Student: The target is glutathione peroxidase, with this sequence: MTAETTLHDFTATTLTGGDQPLDAYAGQVVLVVNTASQCGLTPQYAGLEELWQTYRDRGFVVLGFPCNQFGGQEPGTEEQIATFCETSYGVTFPMFAKVDVNGRDAHPLFAWLRQEKGGLLGDRIKWNFTKFLVSRDGRVIQRYAPQTAPADLAGDIEAALAAAPETASEAAPDAGSDSTPDA

The starting minibinder is: MEERFRELYKKFEEEFEELYSDFIRAVKKNPSEKVYKAYAFLFGMLLSAYIQKGIQIIKEELQ

Here is the predicted structure of the unmutated complex.
């Protein structure tokens, strides 16, 4: 086989129903987040938007994937989700159609993300606002627990934006990455 | 109202069992304070989600 699977091998459906090949984001650092509108962590949308606005002109993007698998906290239609994101949090980064992230019917992207970066707590995504940082060449750098605030990712985003081109020897991410479960 | 609470409890039970299974596997692999605290947070979020749904059912039934 061959080339390793990357983020750019996947396609996802946008909130408006169109298919979006993710190779459109090749060359960008990508933060993939499963989201919900009715969660105690939903205010993290503001921090995610701030990351997006801060870094978008330097090759960064946030991709939001609504998910109803945790506490049933995203029950609405895609239209209702779009309205909520715009009106309540002014979200301008790309949002996608609601997906499953665990189980038999998980979206292939999330099945892949979990395989690439299992957490200390195992592969399954555990709650809303789990985050995956993906390098410019589509490889998963790090996974972040729900309670990790978006602002706490800024250092890792800066490092990923500054990282060498694809031809540089890839060193494994060190054990000092900021992914946690928090203590 | 009783049937709605029964359905809600069934969904809670399903999610709780999944999270509990994950917790047991994680503790067996790494019995550490970091793991215990992470799952305490997750169980708290799960309970809060379903309490809020229960409150919403009550509000709707009292309209």
């Amino acid at each position: 086989m061959t080339a390793e699977t990357t983020l750019h091998d996947f396609t996802a459906t946008t909130l408006t129903g169109g298919d979006q090949p993710l190779d459109a984001y090749a060359g960008q650092v990508v933060l993939v987040v499963n989201t919900a509108s009715q969660c105690g962590l939903t205010p993290q949308y503001a921090g995610l938007e701030e990351l997006w606005q801060t870094y978008r002109d330097r090759g960064f993007v946030v991709l939001g994937f609504p998910c109803n698998q945790f506490g049933g906290q995203e029950p609405g239609t895609e239209e209702q989700i779009a309205t909520f994101c715009e009106t309540s949090y002014g979200v301008t980064f790309p949002m996608f159609a609601k997906v499953d992230v665990n189980g038999r019917d998980a979206h292939p992207l999330f099945a892949w993300l979990r395989q690439e970066k299992g957490g200390l707590l195992g592969d399954r995504i555990k709650w809303n606002f789990t985050k995956f940082l993906v390098s410019r060449d589509g490889r998963v750098i790090q996974r972040y627990a729900p309670q990790t605030a978006p602002a706490d990712l800024a250092g890792d985003i800066e490092a990923a934006l500054a990282a060498a081109p694809e031809t540089a020897s890839e060193a494994a991410p060190d054990a000092g990455s900021d992914s946690t479960p928090d203590a | 109202m009783e049937e709605r609470f029964r359905e809600l409890y069934k969904k809670f039970e399903e999610e709780f069992e999944e999270l509990y299974s994950d917790f047991i596997r994680a503790v067996k692999k790494n019995p550490s304070e970091k793991v215990y605290k992470a799952y305490a947070f997750l169980f708290g979020m799960l309970l809060s989600a379903y309490i809020q749904k229960g409150i919403q059912i009550i509000k709707e039934e009292l309209q």

All structures and binding effects discussed here are computed predictions, and none is a measurement.

What does L19R do in the binder's first helix?

Tutor: Predicted affinity is essentially unchanged, so the starting design remains the parent. Leu19 has no consistent partner, while arginine reaches the backbone of target Lys126 with a hydrogen bond. Binder Tyr39 loses its bond to target Leu121, which may offset the gain.

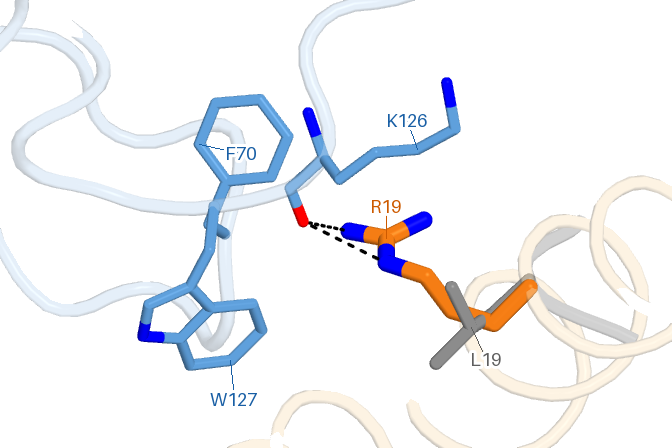
L19R near target Phe70, Lys126 and Trp127, with the old side chain gray, the new one orange and target residues blue. Dashes in these pictures mark polar contacts in a single prediction; some don't hold up in repeat predictions, and the text doesn't count them.

Student: What about V35A with F41A, in the second helix?

Tutor: The pair is predicted to diminish binding and is dropped. Val35 rests against target Leu120 and Leu121, but alanine only grazes Leu121. Ala41 keeps phenylalanine's contact with target Gln147 but cannot reach target Leu41. Less nonpolar surface is probably buried, though either mutation could be responsible.

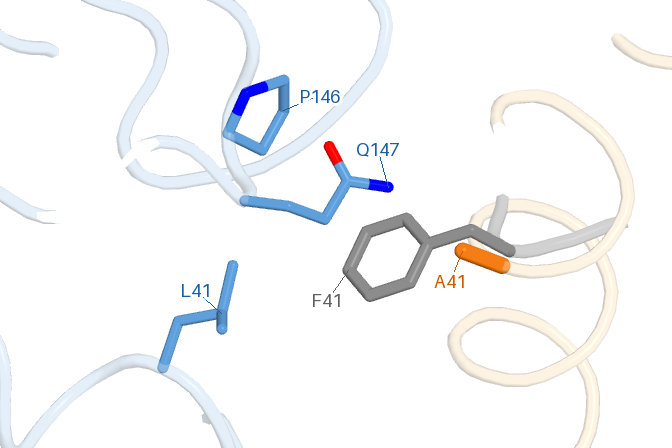
F41A beside target Leu41, Pro146 and Gln147.

Student: How does E15W with L42E fare?

Tutor: Predicted affinity decreases sharply, and the parent stays. There, Glu15 lies against target Phe70 and hydrogen-bonds to the Gly71 backbone, while Leu42 covers target Lys126 and Trp127. The mutant cannot be placed reliably, so a cost from added bulk or buried charge is only a guess.

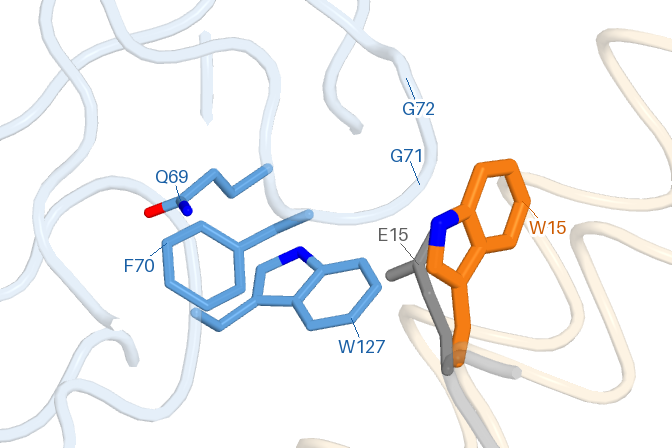
E15W with target Gln69, Phe70, Gly71, Gly72 and Trp127.

Student: And E18W together with F41E?

Tutor: This is computed to be unfavorable and is not kept. Trp18 leans on target Arg124 where glutamate formed a salt bridge, and binder Arg25 now sits near that like charge. Glu41 hydrogen-bonds to target Gln147 but leaves target Leu41, perhaps a poor exchange for phenylalanine's nonpolar contact.

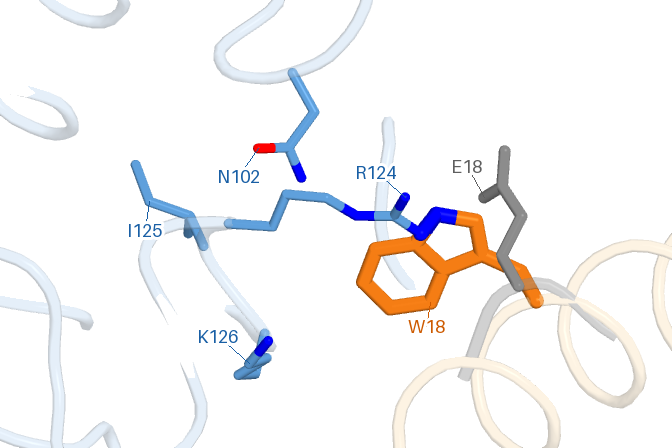
E18W near target Asn102, Arg124, Ile125 and Lys126.

Student: What happens with D22Y and A38L?

Tutor: They are predicted to diminish binding greatly, so both are discarded. On the first helix, Tyr22 still touches target Arg124 and Lys126, but a hydrogen bond replaces aspartate's salt bridge to Arg124. On the second, Leu38 meets the target's terminal Ala183 rather than Leu121, and neighboring contacts with the target's leucine loop fall away. Either disruption could matter.

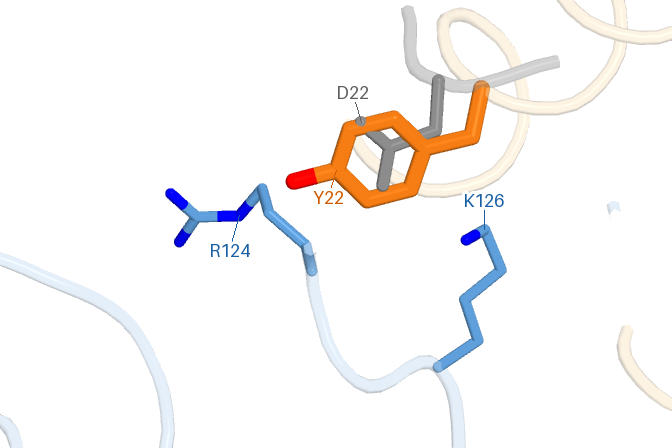
D22Y beside target Arg124 and Lys126.

Student: What comes of F41Y with M45F?

Tutor: Predicted affinity decreases, and the parent stands. Phe45 touches target Leu41 and Trp127 just as methionine does, while Tyr41 retains target Gln147 but loses Leu41. The added hydroxyl or the stiffer ring at 45 may fit this nonpolar patch less well.

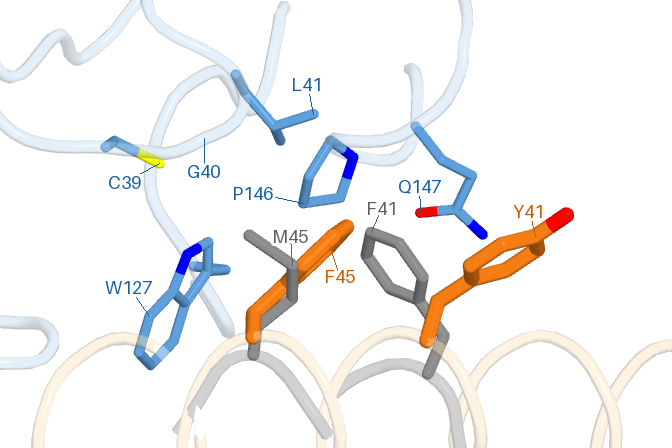
M45F and F41Y among target Cys39, Gly40, Leu41, Trp127, Pro146 and Gln147.

Student: How about E15Y and V35E?

Tutor: The computed effect is about neutral, and neither is retained. Tyr15 lies against target Gly71 and shifts the backbone hydrogen bond to Gly72. Glu35 still contacts target Leu120 and Leu121, presumably through its carbon stem. Gains and losses elsewhere seem to balance.

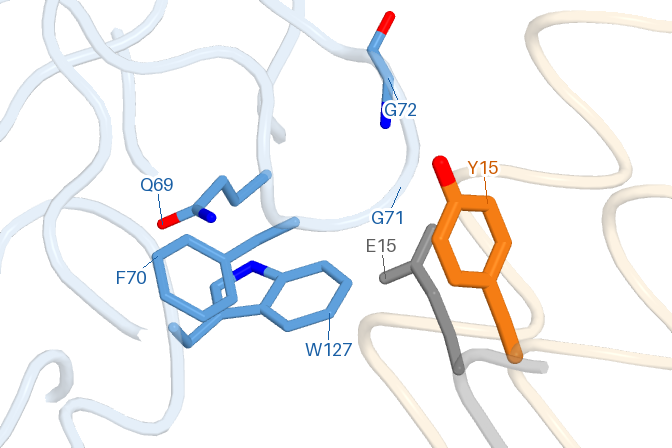
E15Y near target Gln69, Phe70, Gly71, Gly72 and Trp127.

Student: What does E18L do alone?

Tutor: It is predicted to boost binding, and this mutant becomes the parent. Leucine gives up the salt bridge and only brushes target Arg124, while binder Ala26 gains contact with target Leu121. That contact also appears in unimproved mutants, so it is no full explanation. Leucine's preference for helices may help, as may removing a negative charge one turn from binder Asp22.

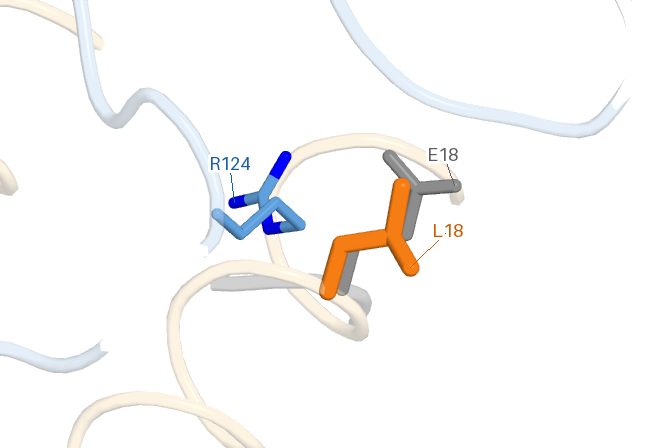
E18L beside target Arg124.

Student: What if A38M and Y39F are added?

Tutor: Predicted affinity increases, and both join Leu18 in the new parent. Ala38 reaches only target Leu121, whereas the long, flexible methionine also spans Leu120, Ala145 and Gln147. Phe39 loses tyrosine's hydrogen bond to the target's Leu121 backbone and its contact with Lys126, and now just skims Leu121. Better filling at 38 is a plausible reason, but the mutations are not separated.

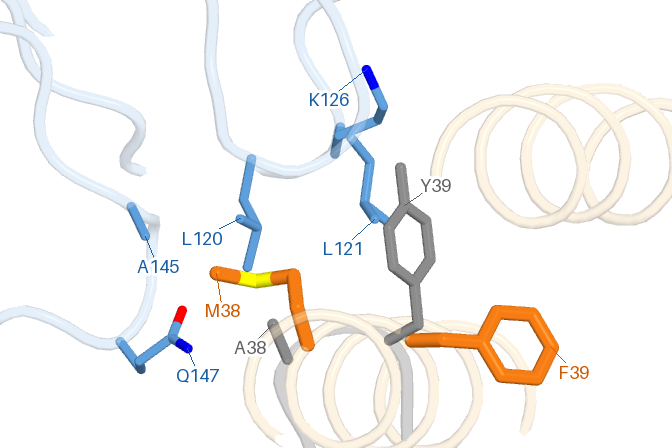
A38M and Y39F with target Leu120, Leu121, Lys126, Ala145 and Gln147.

Student: How does L19F compare with that parent?

Tutor: It is computed to be unfavorable, so leucine stays. Both side chains make only glancing contact with target Leu121 and Arg124, and binder Val35 slips off Leu121. Neutral mutants can lose that contact too, so the cause is unclear.

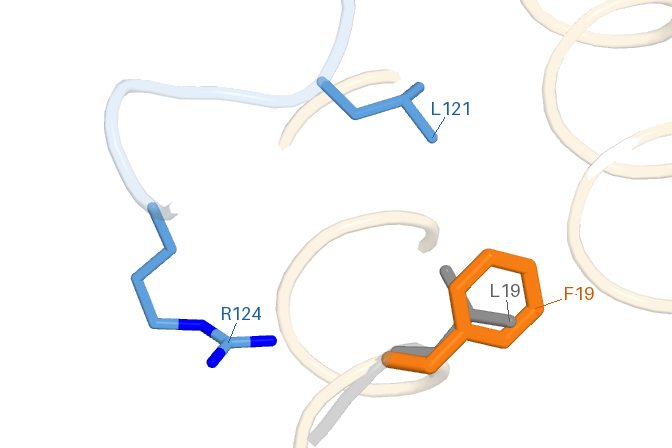
L19F near target Leu121 and Arg124.

Student: And D22F?

Tutor: Predicted affinity decreases steeply, and aspartate is kept. In this parent, Asp22 forms salt bridges with target Arg124 and Lys126. Phenylalanine touches both but cannot pair with their positive charges. As a lone mutation, it strongly suggests that this site wants an acid.

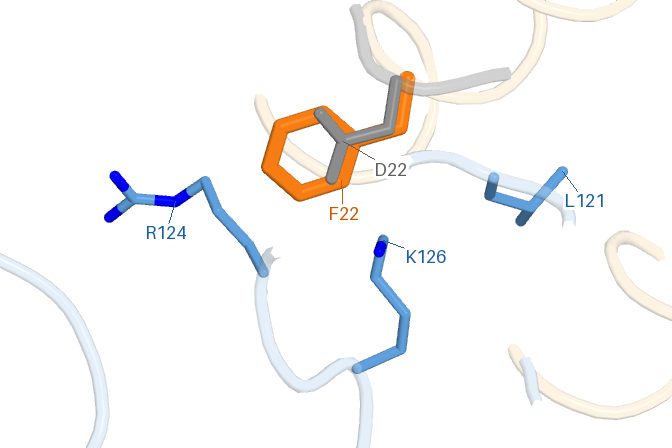
D22F with target Leu121, Arg124 and Lys126.

Student: What is the effect of M38Q?

Tutor: Predicted binding holds about level, and Met38 remains. Glutamine, similar in length, keeps target Leu120 and Leu121, loses Ala145 and hydrogen-bonds to Gln147. That bond may make up for its smaller nonpolar surface.

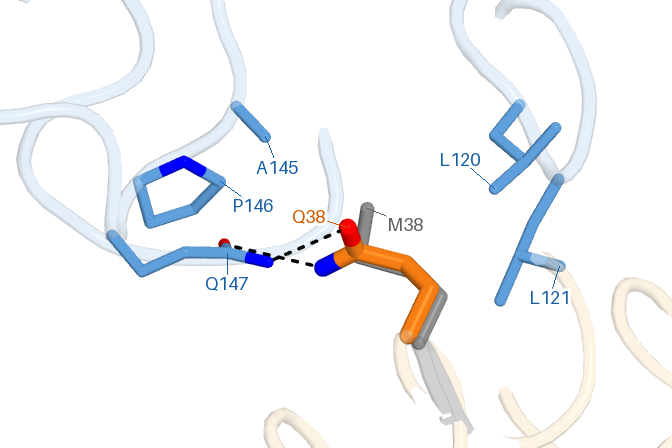
M38Q among target Leu120, Leu121, Ala145, Pro146 and Gln147.

Student: What about D22N with L46R?

Tutor: The pair is computed to be highly unfavorable and is dropped. No dependable bound arrangement emerges, so the new contacts are unknown. Asparagine lacks the charge that pairs Asp22 with target Arg124 and Lys126, and arginine puts a charge where the second helix's Leu46 meets target Trp127. Both could hurt.

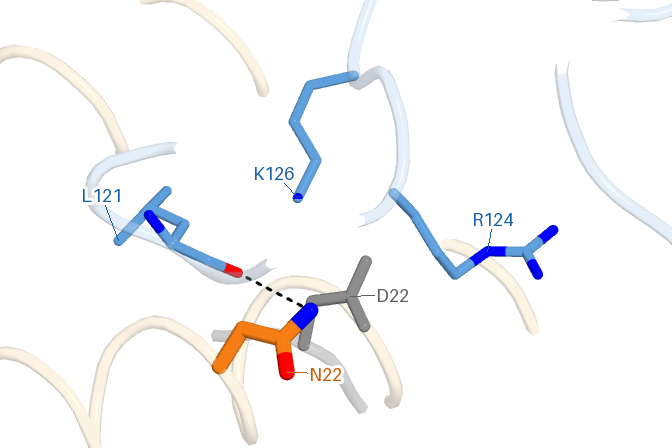
D22N near target Leu121, Arg124 and Lys126.

Student: And L46R with F39L?

Tutor: These are predicted to diminish binding severely, leaving the parent in place. Arg46 keeps leucine's contact with target Trp127 and hydrogen-bonds to the Lys126 backbone, but Leu39 loses even a faint touch on target Leu121. Binder Glu15 also detaches from target Phe70 and Gly71. Both mutants carrying Arg46 fare poorly, which hints that charge is unwelcome there without isolating it.

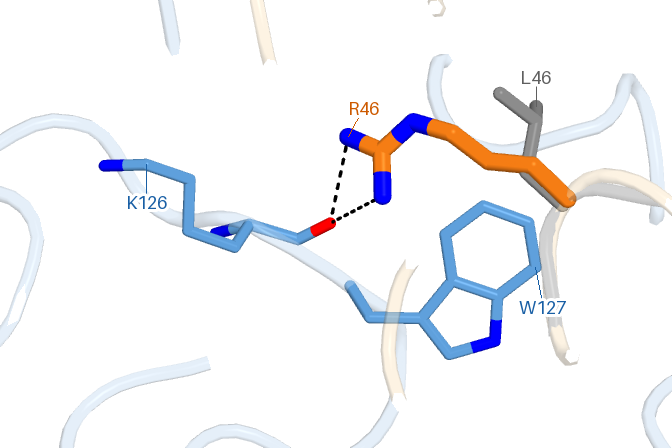
L46R beside target Lys126 and Trp127.

Student: How do D22Y and F41S fare together?

Tutor: There is a large decrease in predicted affinity, and neither is adopted. The mutant's position on the target is too uncertain to read contacts from. Tyrosine cannot form Asp22's salt bridges, and serine is probably too small to cover target Leu41 and Gln147 as Phe41 does.

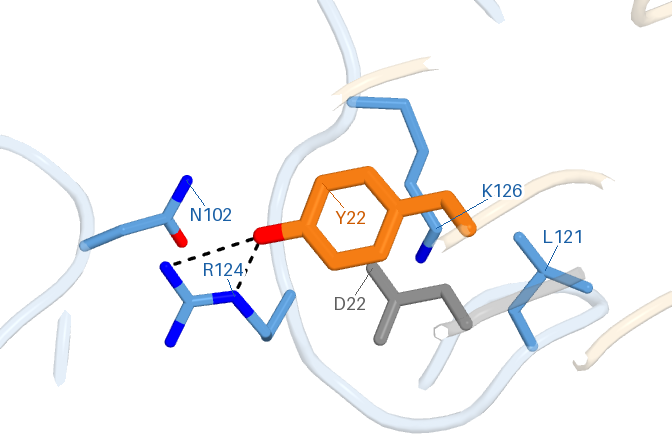
D22Y with target Asn102, Leu121, Arg124 and Lys126.

Student: What do E15Q and L18V do?

Tutor: They are computed to be unfavorable, so the parent is unchanged. Gln15 hydrogen-bonds to the backbone of target Gln69 and Gly71 but loses glutamate's contact with Phe70. Val18 sits more firmly against target Arg124 than leucine does. Losing Phe70, or placing a beta-branched residue in a helix, might outweigh those gains.

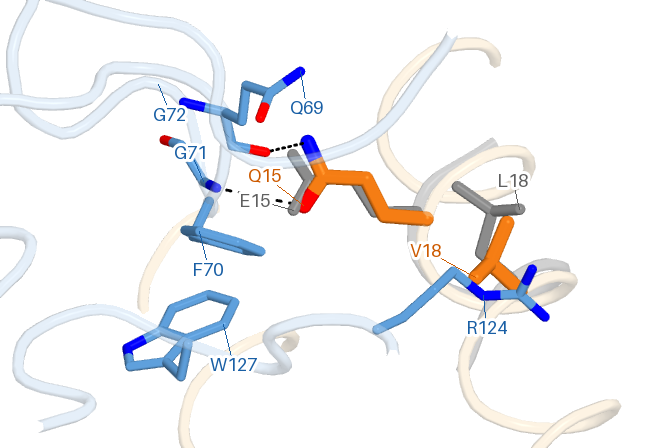
E15Q and L18V near target Gln69, Phe70, Gly71, Gly72, Arg124 and Trp127.

Student: And M38Y with K53T?

Tutor: Predicted affinity hardly moves, and the parent is retained. Tyr38 keeps methionine's partners and adds target Lys126 and Pro146. Farther along the second helix, Thr53 loses lysine's contact and backbone hydrogen bond with target Gly72. A gain may cancel a loss, or both may matter little.

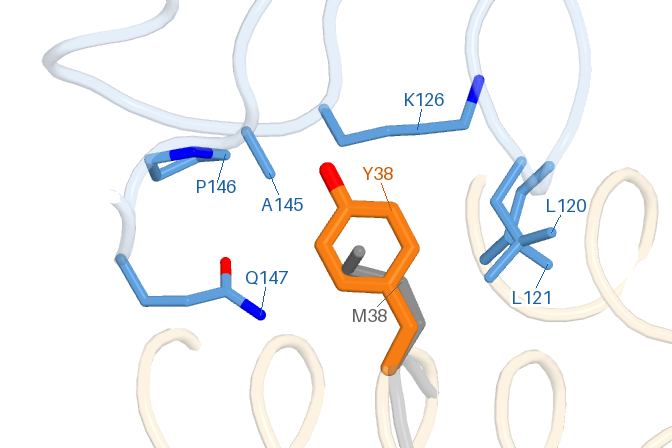
M38Y among target Leu120, Leu121, Lys126, Ala145, Pro146 and Gln147.

Student: Which design is best overall?

Tutor: The one carrying E18L, A38M and Y39F. It is predicted to bind far better than the starting design, with a confidently modelled interface. Its sequence is: MEERFRELYKKFEEEFELLYSDFIRAVKKNPSEKVYKMFAFLFGMLLSAYIQKGIQIIKEELQ

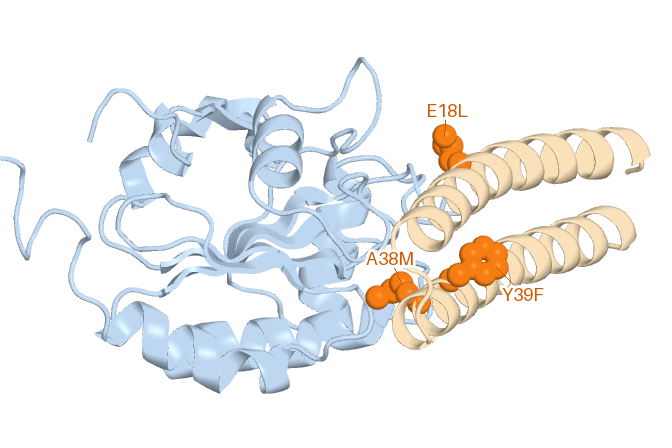
The final complex, with the target pale blue, the binder pale orange and side chains that differ from the start as orange spheres.

Student: What does this target want from a binder?

Tutor: The predictions most clearly favor an acid at binder position 22, facing target Arg124 and Lys126. Every mutant lacking it fares far worse. At 18, however, leucine is preferred to glutamate, so not every salt bridge is worth keeping.

They also favor a largely nonpolar second helix, with binder Phe41, Leu42, Met45, Leu46 and Ala49 covering target Leu41, Lys126, Trp127 and Gln147. Binder Ala26, Val35 and Met38 meet the target's Leu120 and Leu121 loop. Position 38 suits a side chain with reach, and glutamine does about as well as methionine. Binder Glu15, Tyr50 and Lys53 line the target loop from Phe70 to Gly72, where some variation seems tolerated.

The predictions argue against an uncharged residue at 22 and phenylalanine at 19. Less certainly, since the evidence comes from paired mutations, they favor keeping Phe41 and avoiding charges at 42 and 46.